The target is ribosomal silencing factor RsfS from Bacteroidota, possibly just one domain of it: MITHDLRVMADAMLDKKAQNVIDIDLRPLGTAITDHFMICNADSTTNVNAIADNVIKMMREEGRKPIRTQGMENNFWIILDYGDIVAHIFLTEYREFYRLEDLWADAPHKEYKPRRVPKTKKTVTDAE

The site spans a largely hydrophobic sheet face and neighboring helices and loops. The binder starts as this nanobody: EVQLVESGGGLVQAGGSLRLSCAASGFTFGSPYEGWYRQAPGKQRVVVASIYITGFTQYSNSVKGRFTISRDNAKNTVYLQMNSLKPEDTAVYYCAKAVVIVVGGKGRVYLYWGQGTQVTVSS

Here is the predicted structure of the unmutated complex.
């Protein structure tokens, strides 16, 4: 369930050309507030907004909506809070300035790479 | 020199309230992340509440709905309002503040910690 939701969120980000999409698994750090941070960035506020909108859309198709959202008034750093997963969508310079992921450098990280549309079953990975 | 000073701890009956404060000195620039942590005797220090420079807040499940973290940027102070206190909330409470330090053109984030303030909730 959570692994599926993480993949849906990452694919939603990558579909809108998000960069440096990572999952930080906070569970090994003890009684963490949330289970996962999903972090990405984009080079324009327009693209930051498009990523956030697509995450919300694709997660809604999985029956999930955010408990809270913040940052959509300026699109410098958008936070989408789903409870167990918190998405952080940055304008690139804000990610580089705050270096949020460095606070949890000791937690497991997983990077997601661009691929074809995730909603269809394809043999693309087998052909490559 | 960066220093964090907690205040507001004490003894309170179950069901009561306390407000913790964390005043920072030696910084003039906003921190991307601040948090309250607690450590009960014989246990690991754990996060209770977090606040980001954006205003985004998070709470552990054990305190959600009872505790509220807030920040006054003009006073460089972070607060933890603790309501409906339970004996299991008894712990030393620590504030933490992230600082970005640039060395040789590279930045790193470190957490600075206060000395802690004792909260004791009696039944």
């Amino acid at each position: 369930m959570i692994t599926h939701d993480l993949r849906v969120m990452a694919d939603a980000m990558l579909d809108k050309k998000a960069q440096n999409v990572i999952d930080i698994d906070l569970r090994p750090l003890g009684t963490a507030i949330t289970d996962h941070f999903m972090i990405c960035n984009a080079d324009s506020t327009t693209n930051v907004n498009a990523i956030a909108d697509n995450v919300i859309k694709m997660m809604r198709e999985e029956g999930r909506k955010p408990i809270r959202t913040q940052g959509m008034e300026n699109n410098f750093w958008i936070i989408l809070d789903y409870g167990d997963i918190v998405a952080h969508i940055f304008l690139t310079e804000y990610r580089e300035f705050y270096r949020l992921e460095d606070l949890w450098a000791d937690a497991p990280h997983k990077e997601y790479k661009p691929r074809r549309v995730p909603k269809t079953k394809k043999t693309v990975t087998d052909a490559e | 020199e960066v220093q964090l000073v907690e205040s507001g701890g004490g003894l309170v009956q179950a069901g009561g309230s306390l407000r913790l404060s964390c005043a920072a000195s030696g910084f003039t620039f906003g921190s991307p992340y601040e948090g309250w942590y607690r450590q009960a005797p014989g246990k690991q220090r754990v996060v209770v509440a977090s606040i980001y420079i954006t205003g985004f807040t998070q709470y552990s499940n054990s305190v959600k709905g009872r505790f509220t973290i807030s920040r006054d940027n003009a006073k460089n102070t972070v607060y933890l309002q603790m309501n409906s206190l339970k004996p299991e909330d008894t712990a030393v409470y620590y504030c933490a503040k992230a600082v970005v330090i640039v060395v040789g053109g590279k930045g790193r984030v470190y957490l600075y910690w206060g000395q802690g303030t004792q909260v004791t909730v009696s039944s």

Numbering is sequential along each chain, and mutations always belong to the binder. All structures and outcomes reflect a prediction model's assessment of the interface rather than laboratory measurements.

Problem. In CDR2, Ser50 and Tyr59 only graze target Ile33. What do Ser50Pro and Tyr59Trp do?

Solution. The pair is predicted to be strongly deleterious, and the binder cannot be placed reliably. Those faint contacts do not explain this, though proline may distort the backbone.

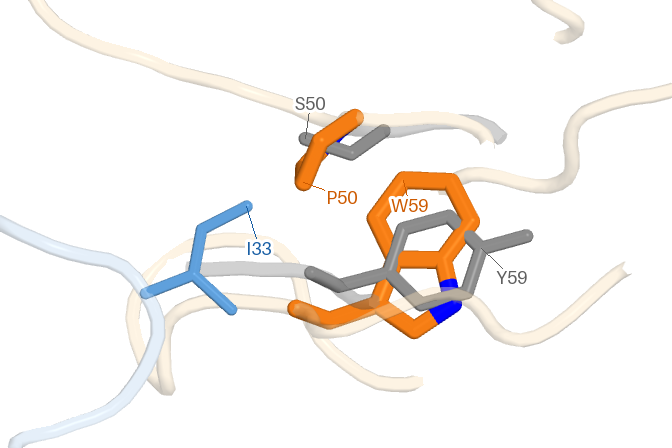
Ser50Pro and Tyr59Trp are overlaid on the earlier pose near target Ile33, with old side chains gray, new ones orange and target residues blue. In every panel, a dashed line is a polar contact in that particular model; the text goes by what most predictions agree on, which may be fewer bonds.

Problem. In CDR2, Ile53 rests on target Trp77 and Tyr98, and Thr54 on target Trp77. Binder Phe56 covers target Gln70, Ile79, Asp81 and Val86, with a backbone hydrogen bond to Gln70. How do Ile53Leu, Thr54Ala and Phe56Pro fare?

Solution. This variant is far less likely to bind, by the model. No dependable arrangement emerges. Proline lacks both the aromatic ring and a backbone NH, making it a plausible culprit.

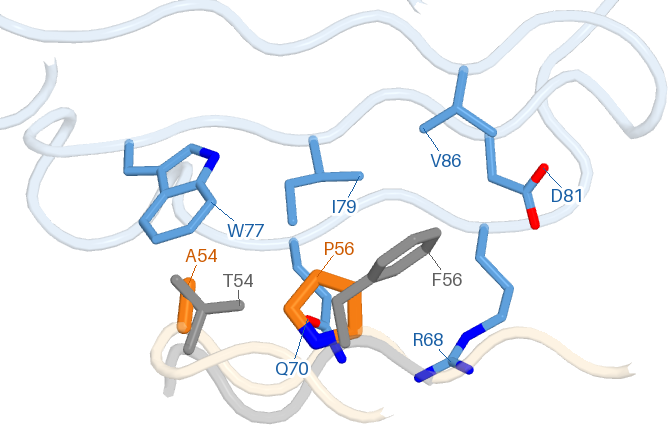
Phe56Pro and Thr54Ala are overlaid on the earlier pose near target Gln70, Trp77 and Ile79.

Problem. Gln58 in CDR2 contacts target Ile33, while the backbone of Gly107 in CDR3 hydrogen-bonds to target Arg99. What follows from Gln58Tyr and Gly107Glu?

Solution. A weaker binder is expected. Its placement is uncertain, so nothing shows that glutamate pairs with the arginine.

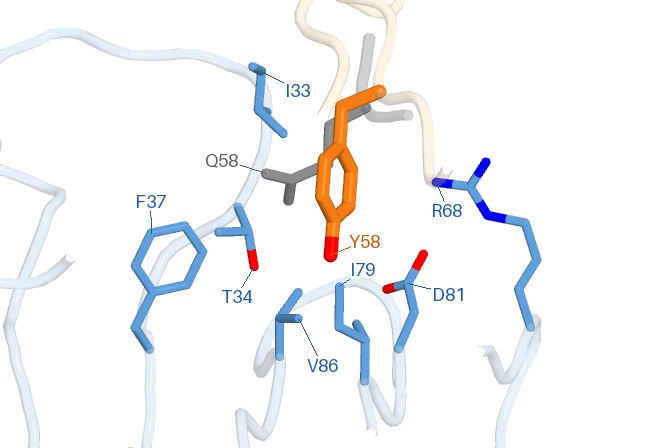
Gln58Tyr is shown with target Ile33, Phe37 and Arg68.

Problem. What about Phe56Ile alone, replacing the ring that lies across target Gln70, Ile79, Asp81 and Val86?

Solution. It is far inferior by the score, with no trustworthy pose. Isoleucine is also hydrophobic, so this sheet face probably prefers a broad, flat side chain.

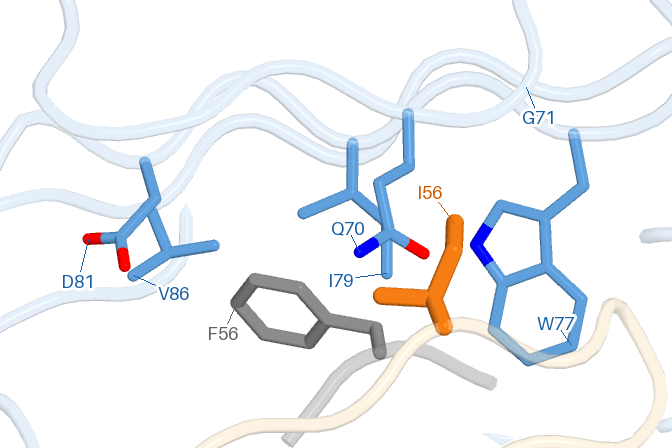
Phe56Ile is shown with target Gln70, Ile79 and Val86.

Problem. Gly107 meets target Arg99 through its backbone. What happens with Gly107Met?

Solution. The mutation is predicted to be beneficial and is carried forward. Met107 keeps the hydrogen bond and lies against target Phe97 and Arg99, although binder Tyr52 loses contact with target Trp104. The flexible, nonpolar chain likely covers surface that glycine leaves bare.

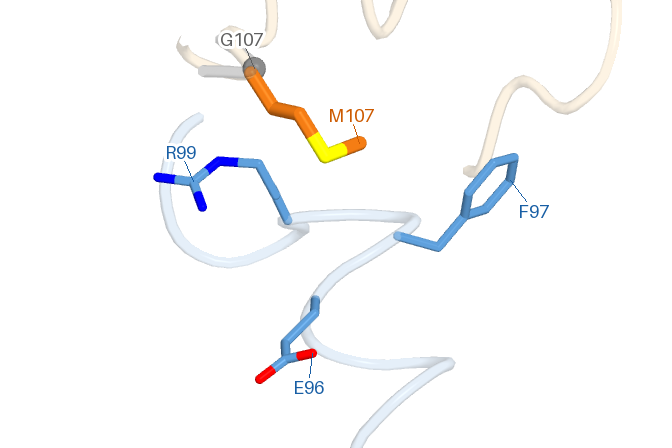
Gly107Met is shown with target Glu96, Phe97 and Arg99.

Problem. Tyr33 in CDR1 leans on target Leu103. How does Tyr33Asp compare with the best design so far?

Solution. It is expected to be a much weaker binder. The model finds no convincing complex, perhaps because burying a charge beside leucine is costly.

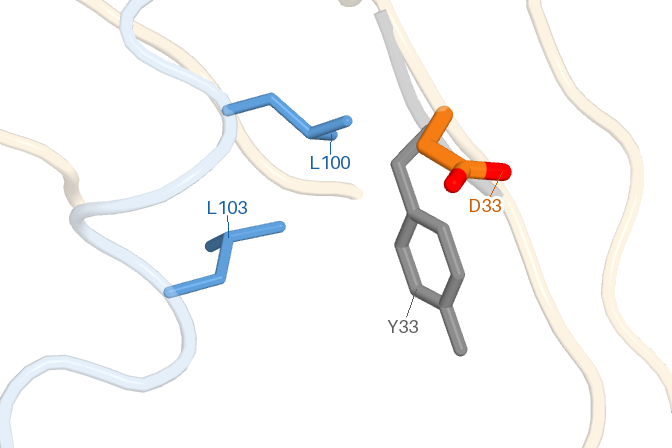
Tyr33Asp is overlaid on the earlier pose near target Leu100 and Leu103.

Problem. Gly55 in CDR2 brushes target Gln70, and Met107 contacts target Phe97 and Arg99. What do Gly55Arg and Met107Trp bring?

Solution. By the model, binding becomes far less likely, and the pose is unresolved. Either larger side chain could crowd the interface.

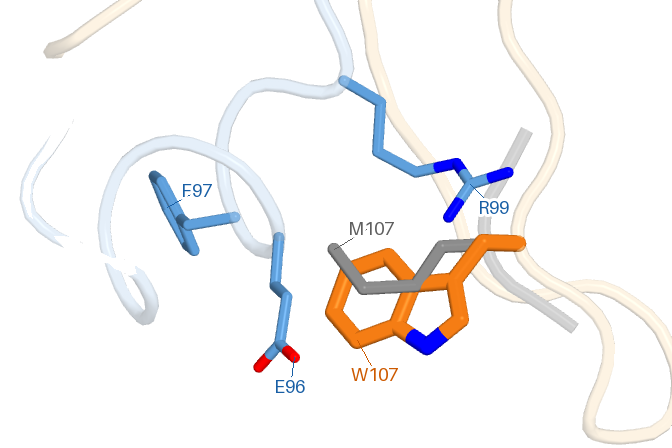
Met107Trp is overlaid on the earlier pose near target Phe97 and Arg99.

Problem. Tyr52 in CDR2 touches target Trp77 and Leu100, Gln58 target Ile33, and Met107 target Phe97 and Arg99. What of Tyr52Phe, Gln58Trp and Met107Asp together?

Solution. They are predicted to be highly deleterious. No reliable contacts are available, but bulk at 58 or lost nonpolar contact at 107 could contribute.

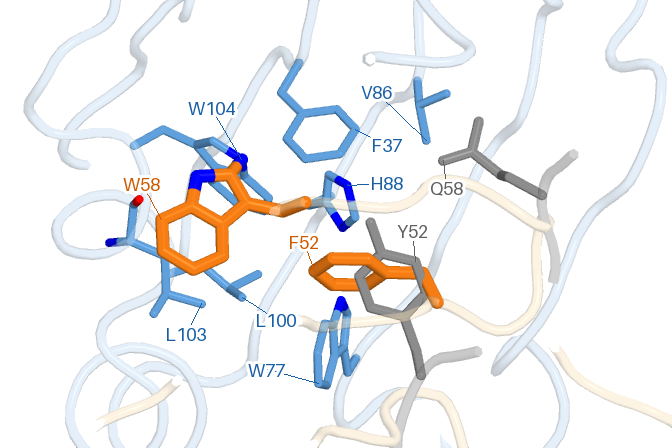
Tyr52Phe and Gln58Trp are shown with target Phe37, Trp77 and His88.

Problem. Tyr52Val shrinks the residue against target Trp77 and Leu100, while Tyr59Ile alters one skimming target Ile33. What is the effect?

Solution. The variant is inferior by the score. Val52 reaches target Trp77 but no longer Leu100, and Ile59 stays peripheral. Binder Thr54 trades contact with target Ile79 for a backbone hydrogen bond to target Gln70. Valine probably underfills the ring's space.

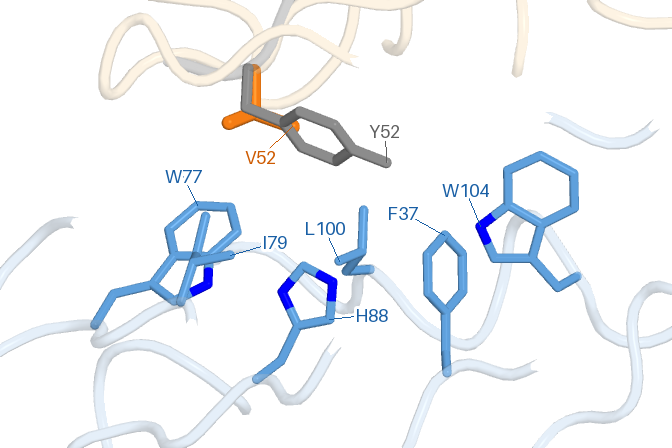
Tyr52Val is shown with target Trp77, His88 and Leu100.

Problem. Pro32 in CDR1 sits against target Trp77 and Tyr98, while Ser50 and Tyr59 hardly reach target Ile33. How do Pro32Gly, Ser50Phe and Tyr59Ile fare?

Solution. Much weaker binding is expected, with no settled placement. Glycine may loosen CDR1, or phenylalanine may not fit at 50.

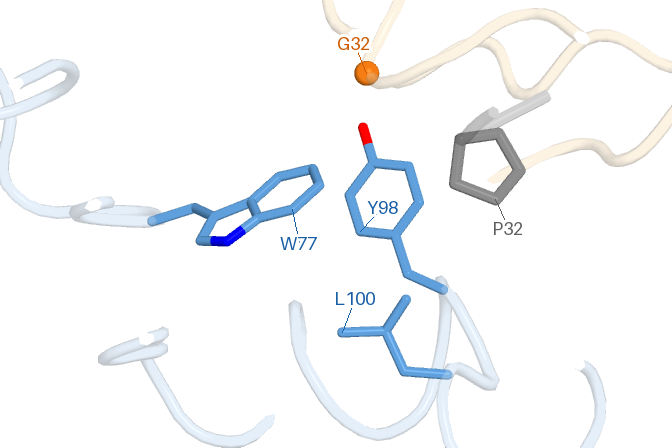
Pro32Gly is shown with target Trp77, Tyr98 and Leu100.

Problem. Binder Val100 in CDR3 lightly touches target Phe97 and Tyr98. What does Val100Pro do?

Solution. It is predicted to be neutral and is not adopted in this trial. Pro100 grazes target Phe97, binder Tyr33 gains target Trp104, and binder Val109 loses target Asp102. Position 100 seems to contribute little directly.

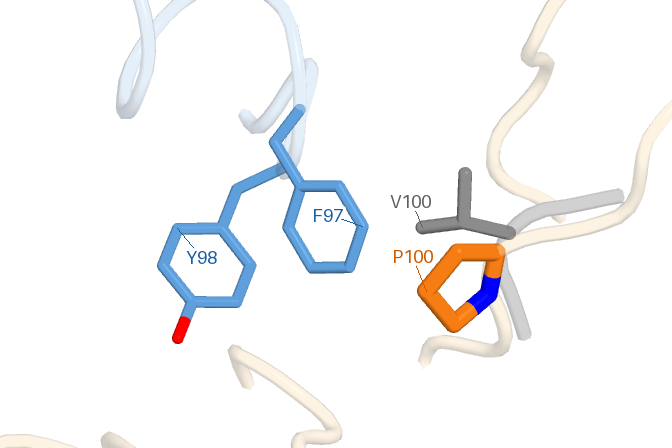
Val100Pro is shown with target Phe97 and Tyr98.

Problem. Ile53 contacts target Trp77 and Tyr98, Thr57 in CDR2 hydrogen-bonds to target Arg68 through backbone and side chain, and Tyr59 brushes target Ile33. What comes of Ile53Leu, Thr57Gly and Tyr59Phe?

Solution. The model rates this variant less likely to bind. Leu53 loses target Trp77, Gly57 keeps only the backbone bond, and Phe59 remains marginal. These losses may outweigh new contacts of binder Tyr33 with target Trp104 and binder Tyr52 with target Ile79 and His88.

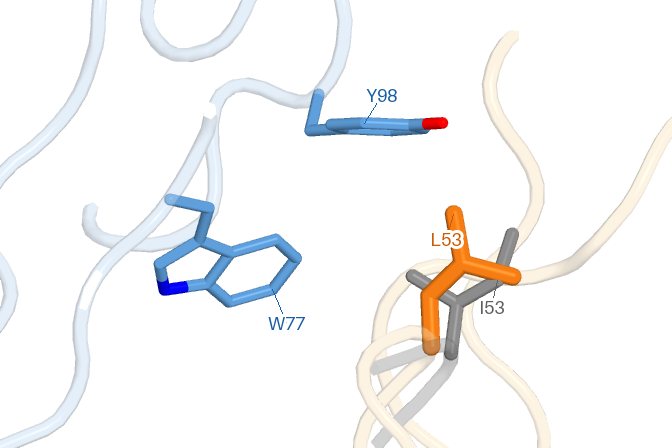
Ile53Leu is shown with target Trp77 and Tyr98.

Problem. Tyr52 meets target Trp77 and Leu100, and Val109 in CDR3 meets target Arg99, Asp102 and Leu103. What about Tyr52Phe with Val109Ser?

Solution. This is expected to be a much stronger binder, and both mutations are kept. Phe52 adds target His88, while Ser109 retains target Arg99 and Leu103 and forms a backbone hydrogen bond to target Asp102. Binder Tyr33 gains target Trp104, and Met107 loses its hydrogen bond. Removing the hydroxyl may suit the hydrophobic patch, and serine its polar edge, but neither effect is isolated.

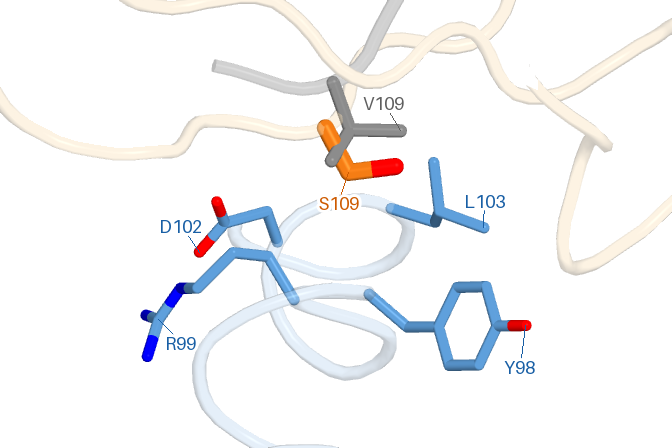
Val109Ser is shown with target Arg99, Asp102 and Leu103.

Problem. In CDR1, Phe29 rests on target Phe97 and Gly30 grazes target Tyr98, which binder Val100 now contacts. What do Phe29Tyr, Gly30Pro and Val100Pro yield?

Solution. Superior by the score, this becomes the best design so far. Tyr29 and Pro30 both lie against target Phe97, which Pro100 only brushes. Binder Ser109 loses target Leu103 but hydrogen-bonds to the backbone of target Tyr98. Pro30 might stiffen CDR1 while adding contact, though the credit cannot be divided.

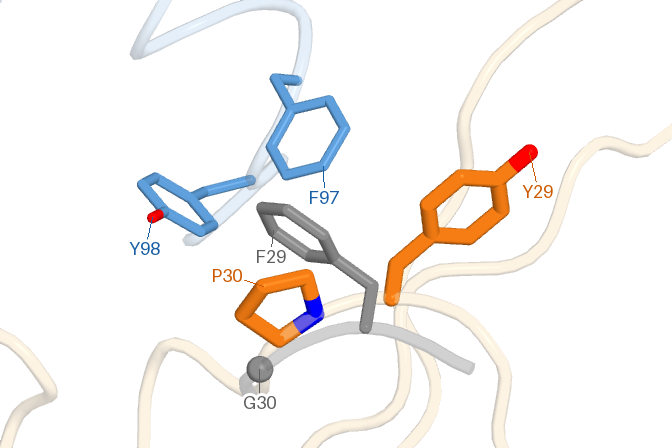
Phe29Tyr and Gly30Pro are shown with target Phe97 and Tyr98.

Problem. Phe56 now spans target Arg68, Gln70, Ile79, Asp81 and Val86, and Met107 target Phe97 and Arg99. How do Phe56Val and Met107Phe compare?

Solution. The pair is predicted to be deleterious. Val56 loses target Asp81 and Val86, Phe107 loses target Arg99, and binder positions 54 and 56 stop hydrogen-bonding to target Gln70. Reduced sheet coverage may outweigh gains at binder Phe52 and Thr57.

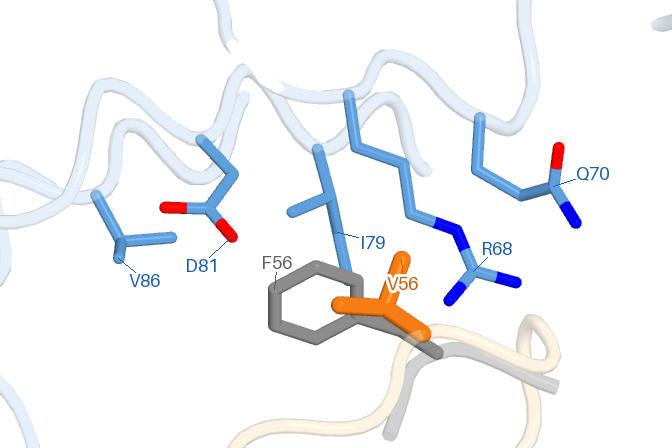
Phe56Val is shown with target Gln70, Asp81 and Val86.

Problem. What does Met107Phe do alone, replacing the chain against target Phe97 and Arg99?

Solution. It is about level by the score, so methionine stays. Phe107 keeps only target Phe97, which apparently suffices. This points to Phe56Val as the previous trial's likely liability.

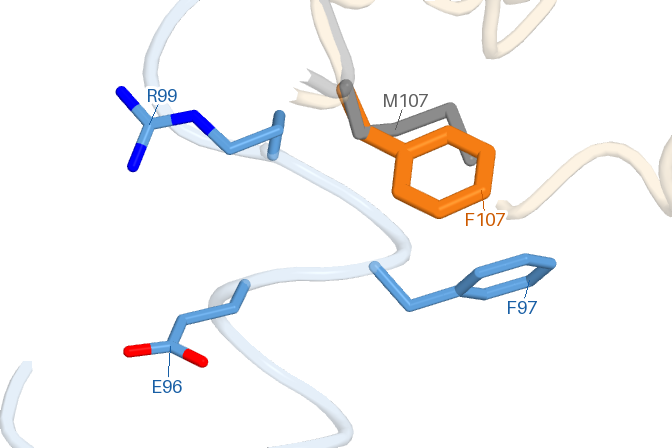
Met107Phe is shown with target Glu96, Phe97 and Arg99.

Problem. Pro32 contacts target Trp77 and Tyr98, Tyr33 contacts target Leu103 and Trp104, and Thr57 has a backbone hydrogen bond to target Arg68. What follows from Pro32Ala, Tyr33Leu and Thr57Arg?

Solution. The result is expected to be a weaker binder. The new residues keep the same partners, so the contacts do not explain the decline.

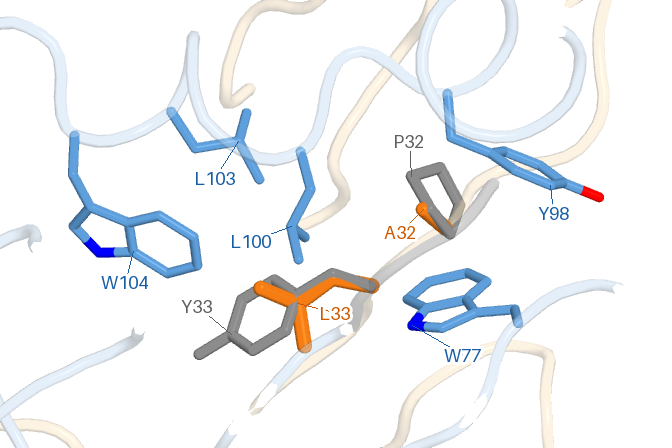
Pro32Ala and Tyr33Leu are shown with target Trp77, Tyr98 and Leu103.

Problem. Phe52 nestles among target Phe37, Trp77, His88 and Leu100, Gly55 skims target Gln70, and Gln58 touches target Ile33. What about Phe52Val, Gly55Leu and Gln58Ile?

Solution. The variant is far inferior by the score and cannot be positioned with confidence. Valine may leave a cavity, and leucine may strain a backbone shape suited to glycine.

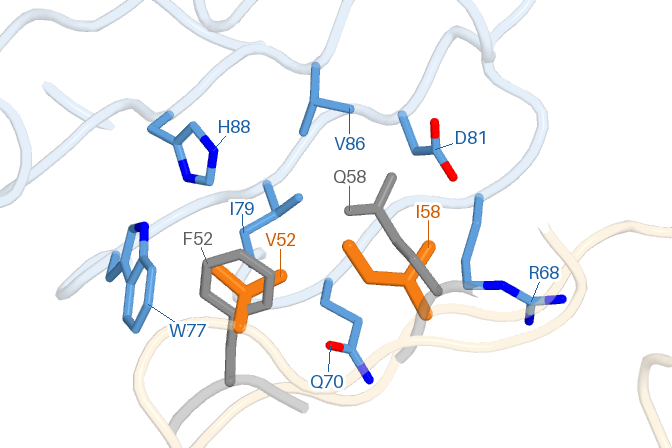
Phe52Val and Gln58Ile are shown with target Trp77, Ile79 and His88.

The best design overall carries Phe29Tyr, Gly30Pro, Tyr52Phe, Val100Pro, Gly107Met and Val109Ser. It has a confidently predicted interface and is far more likely to bind than the start, by the model: EVQLVESGGGLVQAGGSLRLSCAASGFTYPSPYEGWYRQAPGKQRVVVASIFITGFTQYSNSVKGRFTISRDNAKNTVYLQMNSLKPEDTAVYYCAKAVPIVVGGKMRSYLYWGQGTQVTVSS

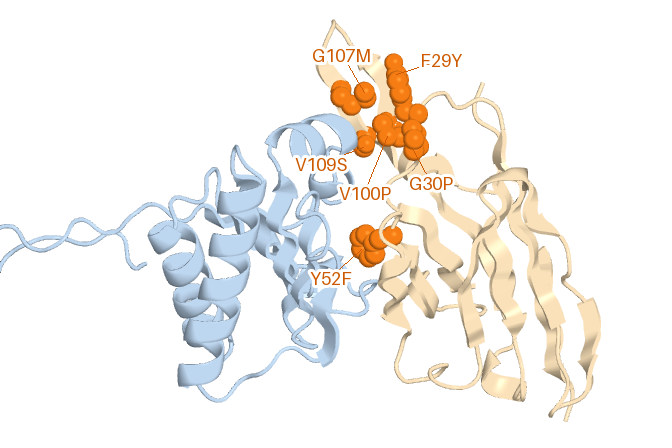
The final complex shows the target in pale blue, the binder in pale orange and the mutated side chains as orange spheres.

The predictions favor aromatic CDR2 residues against the target's sheet: Phe52 beside target Trp77 and His88, and Phe56 across target Ile79 and Val86. Binder Ile53 adds hydrophobic contact, while Thr54, Phe56 and Thr57 supply hydrogen bonds to target Gln70 or Arg68.

Along the mostly helical stretch from target Phe97 to Trp104, they favor rings at binder positions 29, 30, 32 and 33, methionine or phenylalanine at 107, and a small polar serine at 109. The preferences at 33, 56 and 107 are clearest, since the others rest on combined mutations.

They argue against aspartate at 33 and branched aliphatic residues at 56 and, more tentatively, against shrinking 52, acidic residues at 107, or replacing Ser50, Gly55 or Gln58.